# Nanobody design against a DUF6957 domain-containing protein

The target was a DUF6957 domain-containing protein from Gammaproteobacteria.

Target sequence: MNIEEFLDQTDRVFNDEGIPCDFGCSQHSIPTMIEYVKNNLSPYPYTVVSGWKWIDIDVSKEIKEDLKKYGFKPCALFARKVIDAERMRRFNSVRTTLLQGFHNNCIFLTQNTAYILCGPGKRVSINSRVFSSLMG

Starting nanobody, numbered sequentially along its chain: EVQLVESGGGLVQPGGSLRLSCAASGFNFRLRNMSWVRQAPGKGLEWVSYINWNGSDTNYADSVKGRFTISRDNSKNTLYLQMNSLRAEDTASYYCARLDVEYGPRLVWGQGTLVTVSS

This is the structural model for those sequences.
């Protein structure tokens, strides 16, 4: 992968581009989704987000199967805004770790948080080396 | 400090049974998917079994399917592996493990417990 391709993929995460994604819930549904998390995904804290982007991490079939052995999928989430959160947060935007479960078309469960996706979002695919550099 | 402490290993005859335990501390065990992995003398690490955070989903390597059962007790922060119909090829150090994904994938495991299957 050359530098031009690398920079283009990093831009995909943070810009307004991407494939429109029909996941997410309406703002009116947020209280219901919070109750779902409390009743079905306890003890995970919830975080409600908007301006979200679903990131598919392009990995080999072997790596995908290895992640599955430990209960993960090669997907992460970036969100521009935190609307509501069960725990105090220091930042208004979010970069998540890997997906371990997806519920009700709008609840992105990681190993530490249940993210409720409010409103419309986008979906992009990026190379695993690009993703690793963005995680730090 | 994250700690995973395995116990219950020992010497057994082929066809015998053992139950391994893993005591977890220093993290929220109830939020973590857990696994058993093993390492035979002079060999690489081999994945054995997986259980998700609430116990609703389990999976096994083909070599142990039908003979081993993974379980967990979240109230006791303990992971278990029931091993039945043991074979010589099951001889290994057994480790409970979790995959940390916060700063890239990294496998975390304990000190292990040795299982020796010998006649």
């Amino acid at each position: 992968m050359n530098i031009e391709e690398f920079l283009d993929q990093t831009d995909r995460v943070f810009n307004d581009e991407g494939i429109p994604c029909d996941f997410g819930c309406s703002q009116h549904s947020i209280p219901t989704m919070i109750e779902y998390v409390k009743n079905n995904l306890s003890p995970y804290p919830y975080t409600v987000v908007s301006g979200w982007k679903w990131i598919d991490i392009d990995v080999s079939k072997e790596i995908k199967e290895d992640l599955k052995k430990y209960g993960f999928k090669p997907c992460a989430l970036f969100a521009r805004k935190v609307i509501d959160a069960e725990r105090m947060r220091r930042f208004n935007s979010v970069r998540t770790t890997l997906l371990q479960g997806f519920h009700n078309n709008c609840i992105f469960l990681t190993q530490n948080t249940a993210y409720i996706l409010c409103g419309p979002g986008k979906r992009v695919s990026i190379n695993s080396r690009v993703f690793s550099s963005l995680m730090g | 400090e994250v700690q995973l402490v395995e116990s219950g290993g020992g010497l057994v005859q082929p066809g015998g049974s053992l139950r391994l335990s893993c005591a977890a501390s220093g993290f929220n065990f109830r939020l973590r998917n857990m696994s058993w992995v093993r390492q035979a003398p002079g060999k690489g690490l081999e994945w054995v079994s997986y259980i998700n955070w609430n116990g609703s989903d389990t999976n096994y390597a083909d070599s142990v399917k039908g003979r081993f059962t993974i379980s967990r007790d979240n109230s006791k922060n303990t992971l278990y592996l029931q091993m039945n119909s043991l074979r010589a090829e099951d001889t290994a150090s057994y480790y409970c493990a979790r995959l940390d994904v916060e700063y890239g994938p990294r496998l975390v495991w304990g000190q292990g417990t040795l299982v020796t299957v010998s006649s």

All structures here were predicted, and every statement about binding rests on a computed assessment of their interfaces, not on measurement.

## Round 1: Leu31His, Tyr50His

The starting nanobody was the first template, meaning the best design so far. Two of its residues became histidine. Leu31 in CDR1 had packed against target Pro43 and Tyr44, with a backbone hydrogen bond to Tyr44. Tyr50 in CDR2 had rested on target Lys69, Tyr70 and Gly71.

The variant was much less likely to bind, by the model, and could not be placed reliably on the target. Histidine may have covered these surfaces less well, but the two effects could not be separated.

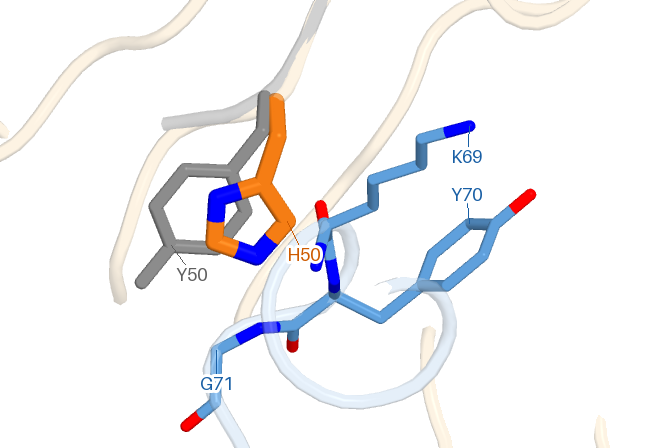
Tyr50His near target Lys69, Tyr70 and Gly71, overlaid on the template's pose, with the old side chain gray, the new one orange and target residues blue. In every panel, a dashed line is a polar contact in that particular model; the text follows the consensus of the predictions, so the two can differ.

## Round 2: Leu31Val, Asn33Leu, Tyr50Gly, Leu107Lys

Alongside new substitutions at Leu31 and Tyr50, this round replaced CDR1's Asn33, which hydrogen-bonded to target Gln100 and the Tyr70 backbone, and CDR3's Leu107, which packed on target Tyr70.

Predicted binding was far weaker, with no dependable pose. Leucine cannot make asparagine's side-chain hydrogen bonds, glycine has no ring, and lysine brings charge to a greasy contact. Any of these could have mattered.

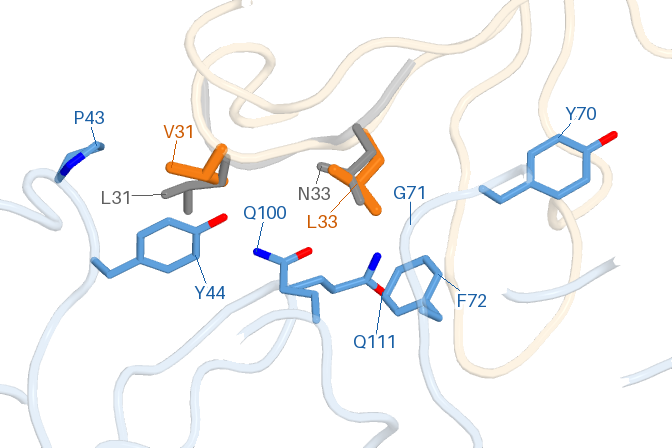
Leu31Val and Asn33Leu, overlaid on the template's pose, with target Pro43, Tyr44, Tyr70 and Gln100.

## Round 3: Leu31Asn

Only the binder's Leu31, lying against the target's Pro43–Tyr44 loop, was changed.

The result was a better predicted binder and became the template. Asn31 kept the backbone hydrogen bond and packing with Tyr44 but no longer packed on Pro43, while binder Val101 gained contact with target Gln111. A small shift in seating may have helped, though the contacts did not clearly explain the gain.

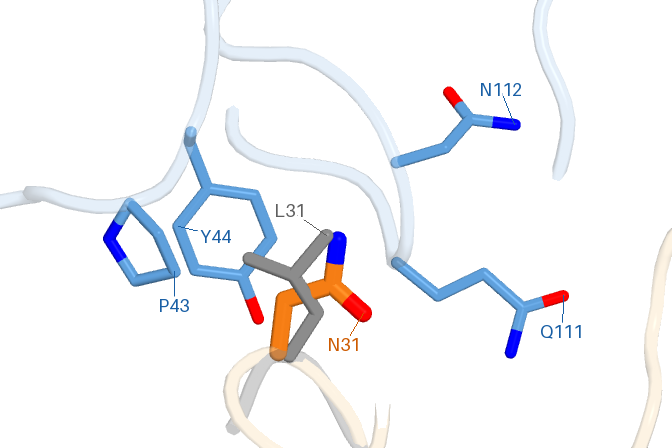
Leu31Asn beside target Pro43, Tyr44, Gln111 and Asn112.

## Round 4: Asn33Met, Glu102Asp

The binder's Asn33, hydrogen-bonded to target Tyr70 and Gln100, became methionine. Glu102 in CDR3, which only grazed target Thr97, Gln111 and Met135, was shortened to aspartate.

The pair was predicted to weaken binding greatly, and no convincing complex emerged. Losing Asn33's hydrogen bonds was the likelier cause, since Glu102 had made so little contact.

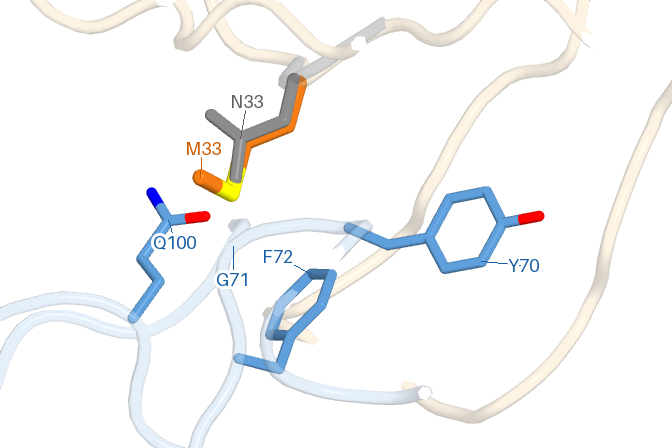
Asn33Met, overlaid on the template's pose, among target Tyr70, Gly71, Phe72 and Gln100.

## Round 5: Arg32Leu, Tyr50Trp, Leu99Phe, Glu102Leu

Four binder positions took hydrophobic replacements. Arg32 in CDR1 had packed against and hydrogen-bonded to target Gln111. Leu99 in CDR3 had packed on target Tyr70 and Phe72, with a backbone hydrogen bond to Gln111. Tyr50 had covered target Lys69 through Gly71, and Glu102 had been peripheral.

This was a far poorer predicted binder, without a settled pose. The larger rings may have crowded Tyr70, and Leu32 could not replace arginine's polar contact, but no single mutation could be blamed.

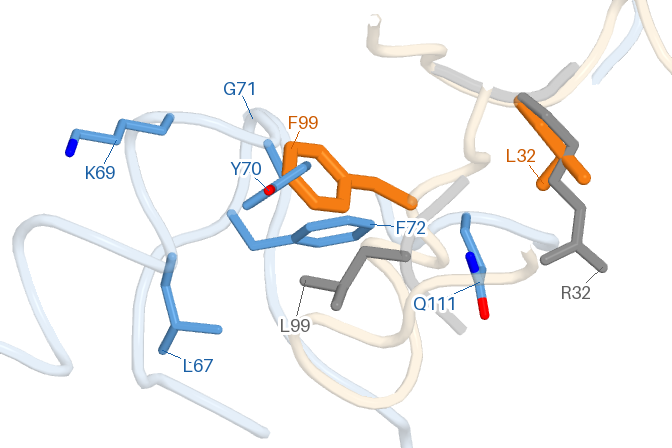
Leu99Phe and Arg32Leu, overlaid on the template's pose, with target Tyr70, Phe72 and Gln111.

## Round 6: Asn33Ala, Trp53Asp

The binder's Asn33, partner of target Tyr70 and Gln100, was cut back to alanine. Trp53 in CDR2, which lay across target Leu41, Pro43 and Tyr44, became aspartate.

By the model, binding became much less likely, and the pose was uncertain. Removing a hydrogen-bonding amide while swapping a broad ring for a small charge probably weakened two parts of the interface at once.

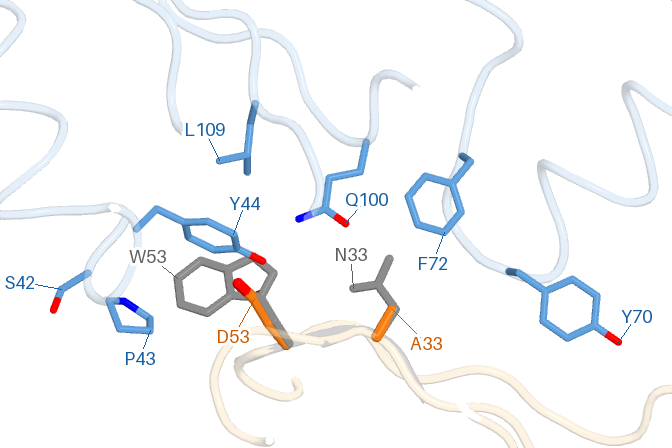
Trp53Asp and Asn33Ala, overlaid on the template's pose, near target Pro43, Tyr44, Tyr70 and Gln100.

## Round 7: Asn31Met, Val101Thr

The binder's Asn31, which touched target Tyr44, became methionine. Val101 in CDR3, packed against target Phe72, Leu98 and Gln111, became the similarly shaped threonine.

This design was predicted to bind more tightly, and both mutations were carried forward. Met31 kept the backbone hydrogen bond to Tyr44 and packed on Pro43, Tyr44 and Asn112. Thr101 stayed against Phe72 and Leu98 and hydrogen-bonded to Gln111, although binder Leu99 lost its backbone bond to that residue. Methionine's flexible reach and threonine's hydroxyl could both have contributed.

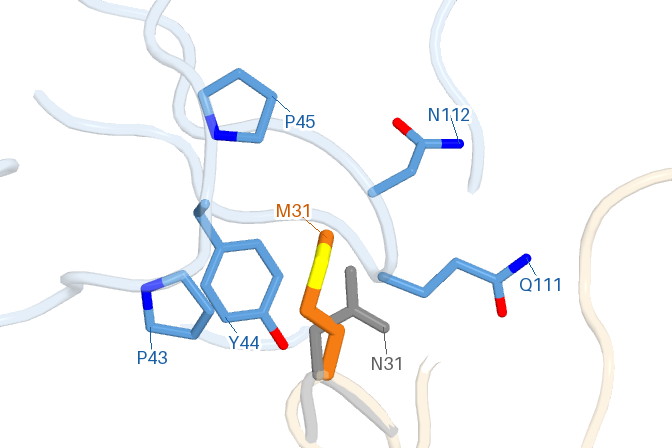
Asn31Met with target Pro43, Tyr44, Pro45, Gln111 and Asn112.

## Round 8: Met31Tyr

Tyrosine replaced the binder's Met31, which spanned target Pro43, Tyr44 and Asn112.

The mutation was predicted to weaken binding sharply. Tyr31 made new hydrogen bonds to target Arg87 and the Pro43 backbone, and retained Pro43 packing and the backbone bond to Tyr44. However, it stopped packing on Tyr44 and Asn112. The rigid ring apparently fitted poorly between the two loops, and extra hydrogen bonds did not compensate.

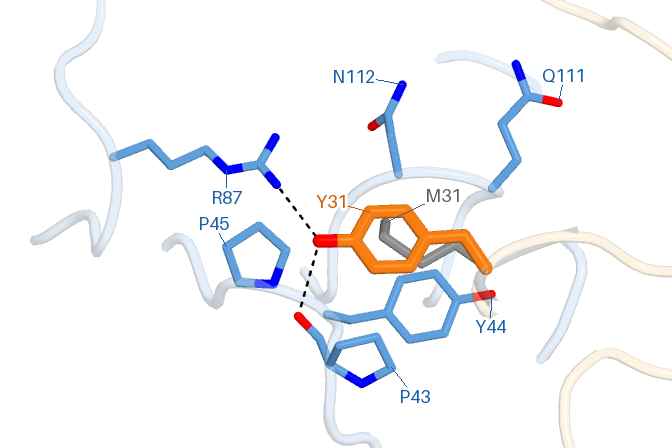
Met31Tyr with target Pro43, Tyr44, Arg87 and Asn112.

## Round 9: Met31Leu, Thr101Gln

The binder's Met31, bridging the target's Tyr44 and Asn112 loops, reverted to leucine. Thr101, which packed on target Phe72 and Leu98 and hydrogen-bonded to Gln111, became glutamine.

The model rated this variant much less likely to bind. Leu31 held Pro43 and Tyr44 but missed Asn112. Gln101 packed on Thr97, Leu98 and Gln111 and hydrogen-bonded to the last two, yet left Phe72. Binder Pro105 also lost contact with target Leu67. The longer glutamine may have pushed CDR3 off its hydrophobic seat, though Leu31 could share the blame.

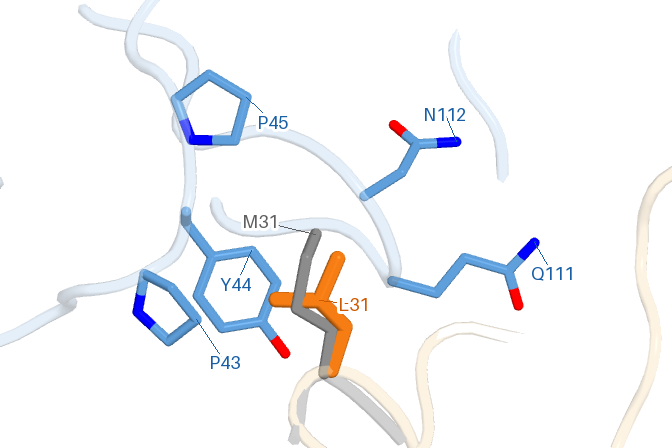
Met31Leu with target Pro43, Tyr44, Gln111 and Asn112.

## Round 10: Ser56Gly, Glu102Asp, Tyr103Asn, Pro105Leu

Of these four binder residues, Ser56 in CDR2 and Tyr103 in CDR3 had no consistent target contact. Glu102 only brushed target Thr97, Gln111, Asn112 and Met135, while Pro105 in CDR3 packed on target Leu67.

Together the mutations were predicted to strengthen binding, and all four entered the template. Asp102 hydrogen-bonded to Gln111 and Asn112, and binder Arg32 gained a bond to Asn112. Leu105 kept the Leu67 contact, Gly56 and Asn103 made no lasting contacts, and binder Thr101 lost its packing on target Leu98. The richer polar network was a plausible reason, but no mutation was isolated. Asp102's fit here also pointed to Asn33Met as the problem in round 4.

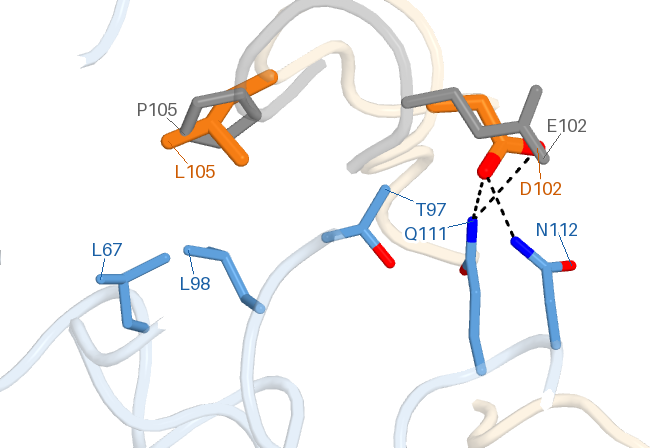
Glu102Asp and Pro105Leu with target Leu67, Gln111 and Asn112.

## Round 11: Met31Leu, Tyr50His

Leucine again replaced the binder's Met31, which touched target Pro43, Tyr44 and Asn112. Histidine replaced Tyr50, which lay over target Lys69, Tyr70 and Gly71.

The variant was predicted to bind more weakly. Leu31 again fell short of Asn112. His50 packed on Lys69 and Tyr70 and hydrogen-bonded to the Lys69 backbone, but lost Gly71. Reduced packing at either position may have outweighed the new bond.

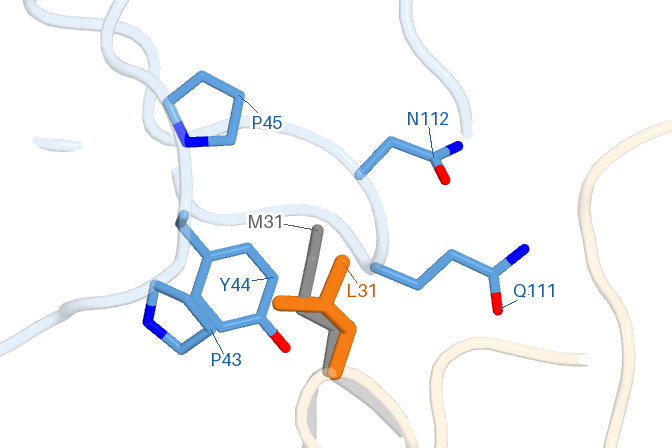
Met31Leu beside target Pro43, Tyr44, Pro45 and Asn112.

## Round 12: Leu99Lys

The binder's Leu99, nestled against target Tyr70 and Phe72, became lysine.

This one mutation made a much poorer predicted binder, with no trustworthy pose. Burying a charged amine against two aromatic rings was probably too costly at a site suited to leucine.

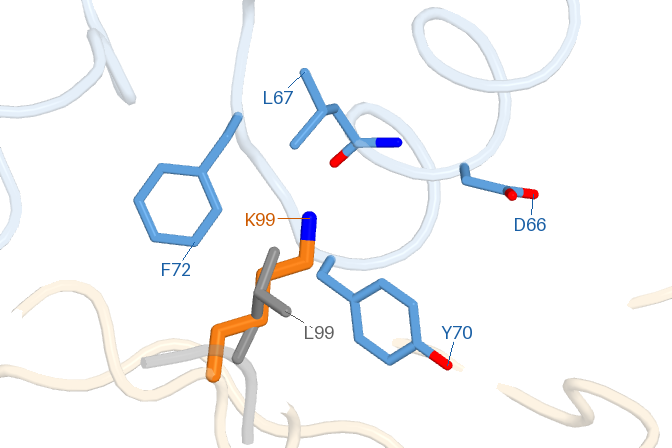
Leu99Lys, overlaid on the template's pose, with target Asp66, Leu67, Tyr70 and Phe72.

## Round 13: Arg30Leu

Arg30 in the binder's CDR1, which packed on target Pro43, became leucine.

Predicted binding was essentially unchanged, and the template stayed as it was. Leu30 only skimmed Pro43, and binder Asn33 lost a hydrogen bond to the target's Gly71 backbone. Neither that bond nor arginine's contact seemed essential.

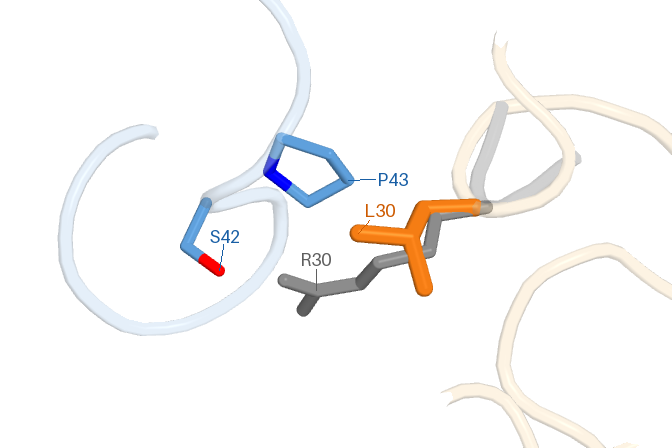
Arg30Leu beside target Ser42 and Pro43.

## Round 14: Tyr50Phe, Asp102Ser

The binder's Tyr50, over target Lys69 through Gly71, lost its hydroxyl. Asp102, hydrogen-bonded to target Gln111 and Asn112, became serine.

By the model, the variant was about as likely to bind as the template, which was retained. Phe50 preserved tyrosine's packing, and Ser102 bonded to Gln111 alone. Binder Thr101 regained target Leu98, while Asn33 lost its bond to target Gly71. This suggested that the ring mattered more than the hydroxyl at 50, and that 102 did not need a charge.

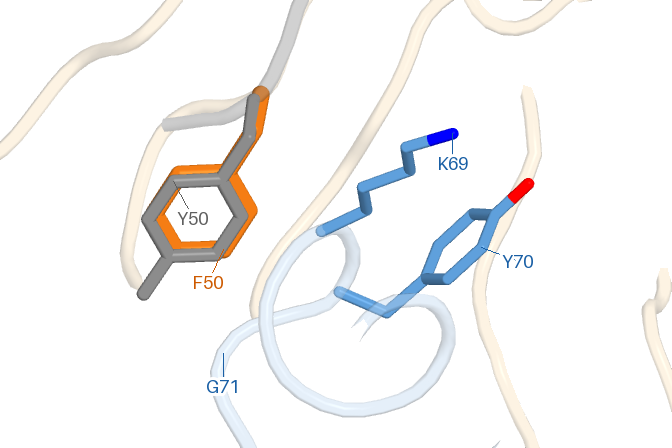
Tyr50Phe against target Lys69, Tyr70 and Gly71.

## Round 15: Ser35His, Leu99Val, Thr101Val, Asp102Ala

In the binder, CDR1's Ser35 had touched target Tyr70, and Leu99 had packed on Tyr70 and Phe72. Thr101 had met target Phe72 and bonded to Gln111, and Asp102 had bonded to Gln111 and Asn112.

Replacing all four was predicted to weaken binding severely, leaving no reliable pose. His35 may have crowded Tyr70 and Val99 may have fallen short of it, while Val101 and Ala102 lacked hydrogen-bonding side chains. Their separate effects remained unknown.

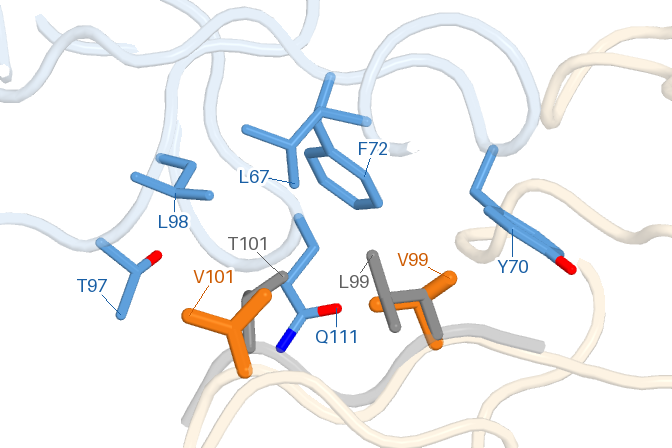
Thr101Val and Leu99Val, overlaid on the template's pose, with target Tyr70, Phe72, Leu98 and Gln111.

## Round 16: Ser35Asp

The binder's small Ser35, tucked against target Tyr70, became aspartate.

The design was far less likely to bind, by the model, and its placement was unresolved. A larger, negatively charged side chain probably could not be accommodated beside the tyrosine ring.

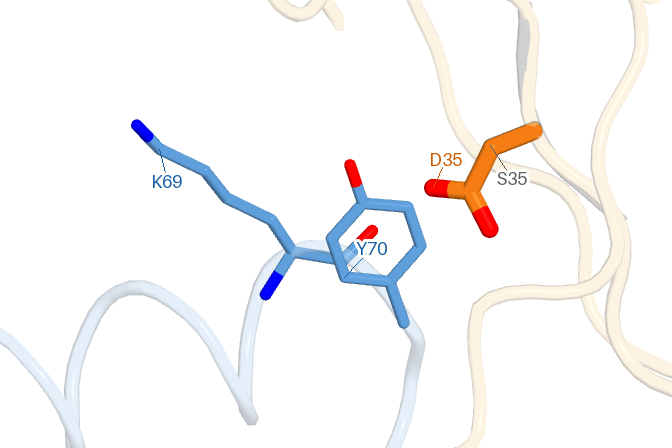
Ser35Asp, overlaid on the template's pose, near target Lys69 and Tyr70.

## Round 17: Arg32Ser, Tyr50His, Thr101Ser, Leu107Ile

The binder's Arg32 had packed on target Gln111 and hydrogen-bonded to its backbone and to Asn112. Thr101 had contacted target Phe72 and Gln111, while Tyr50 and Leu107 had both packed on target Tyr70.

The combination was predicted to bind much more weakly, and the model found no firm arrangement. Serine lacks arginine's reach and threonine's methyl group, and the other mutations reshaped the surface around Tyr70. Several losses may have accumulated.

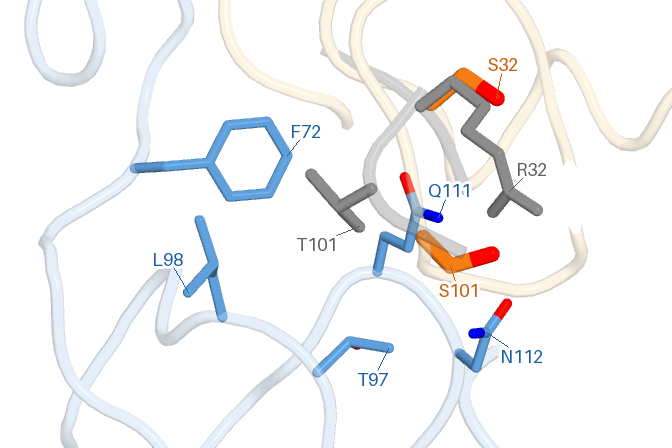
Thr101Ser and Arg32Ser, overlaid on the template's pose, with target Phe72, Gln111 and Asn112.

## The best design

The round 10 design was the best overall, a far better predicted binder than the start, with a confidently modelled interface. It carried Leu31Met, Ser56Gly, Val101Thr, Glu102Asp, Tyr103Asn and Pro105Leu.

Final sequence: EVQLVESGGGLVQPGGSLRLSCAASGFNFRMRNMSWVRQAPGKGLEWVSYINWNGGDTNYADSVKGRFTISRDNSKNTLYLQMNSLRAEDTASYYCARLDTDNGLRLVWGQGTLVTVSS

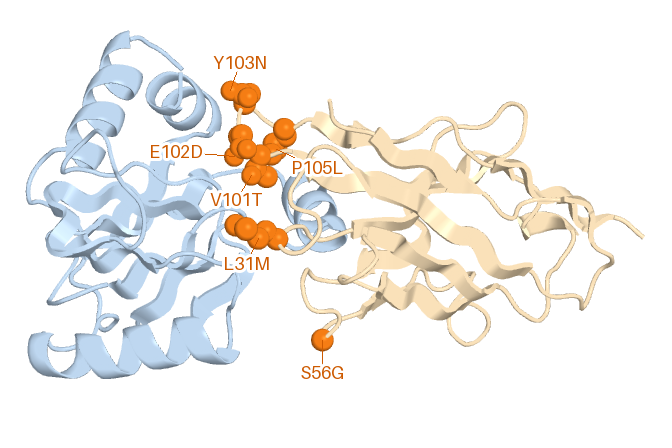
The final complex, with the target pale blue, the binder pale orange and side chains that differ from the start as orange spheres.

## What this target wants from a binder

The predictions favor a snug, uncharged surface around the target's helical Tyr70 and nearby Phe72. The binder supplied a small Ser35, an aliphatic Leu99, Leu107, framework Trp47 and a ring at 50, where tyrosine or phenylalanine fitted. Asn33 added hydrogen bonds to target Gln100 and the Tyr70–Gly71 backbone, and Leu105 covered target Leu67.

At the target's Leu41–Tyr44 loop, the favored design used Trp53 and a flexible Met31 that also reached target Asn112. Target Gln111 and Asn112 appeared to prefer polar partners: Arg32, a compact Thr101 that still touched Phe72, and aspartate or serine at 102. Binder position 30 tolerated leucine as well as arginine.

The predictions most clearly disfavor aspartate at 35, lysine at 99 and tyrosine at 31, each tested alone. Replacing Asn33 or Trp53, or introducing His50 or Gln101, also accompanied weaker predicted binding, though always alongside other mutations. New hydrogen bonds did not rescue the variants that gave up packing at 31, 50 or 101 with Tyr31, His50 or Gln101.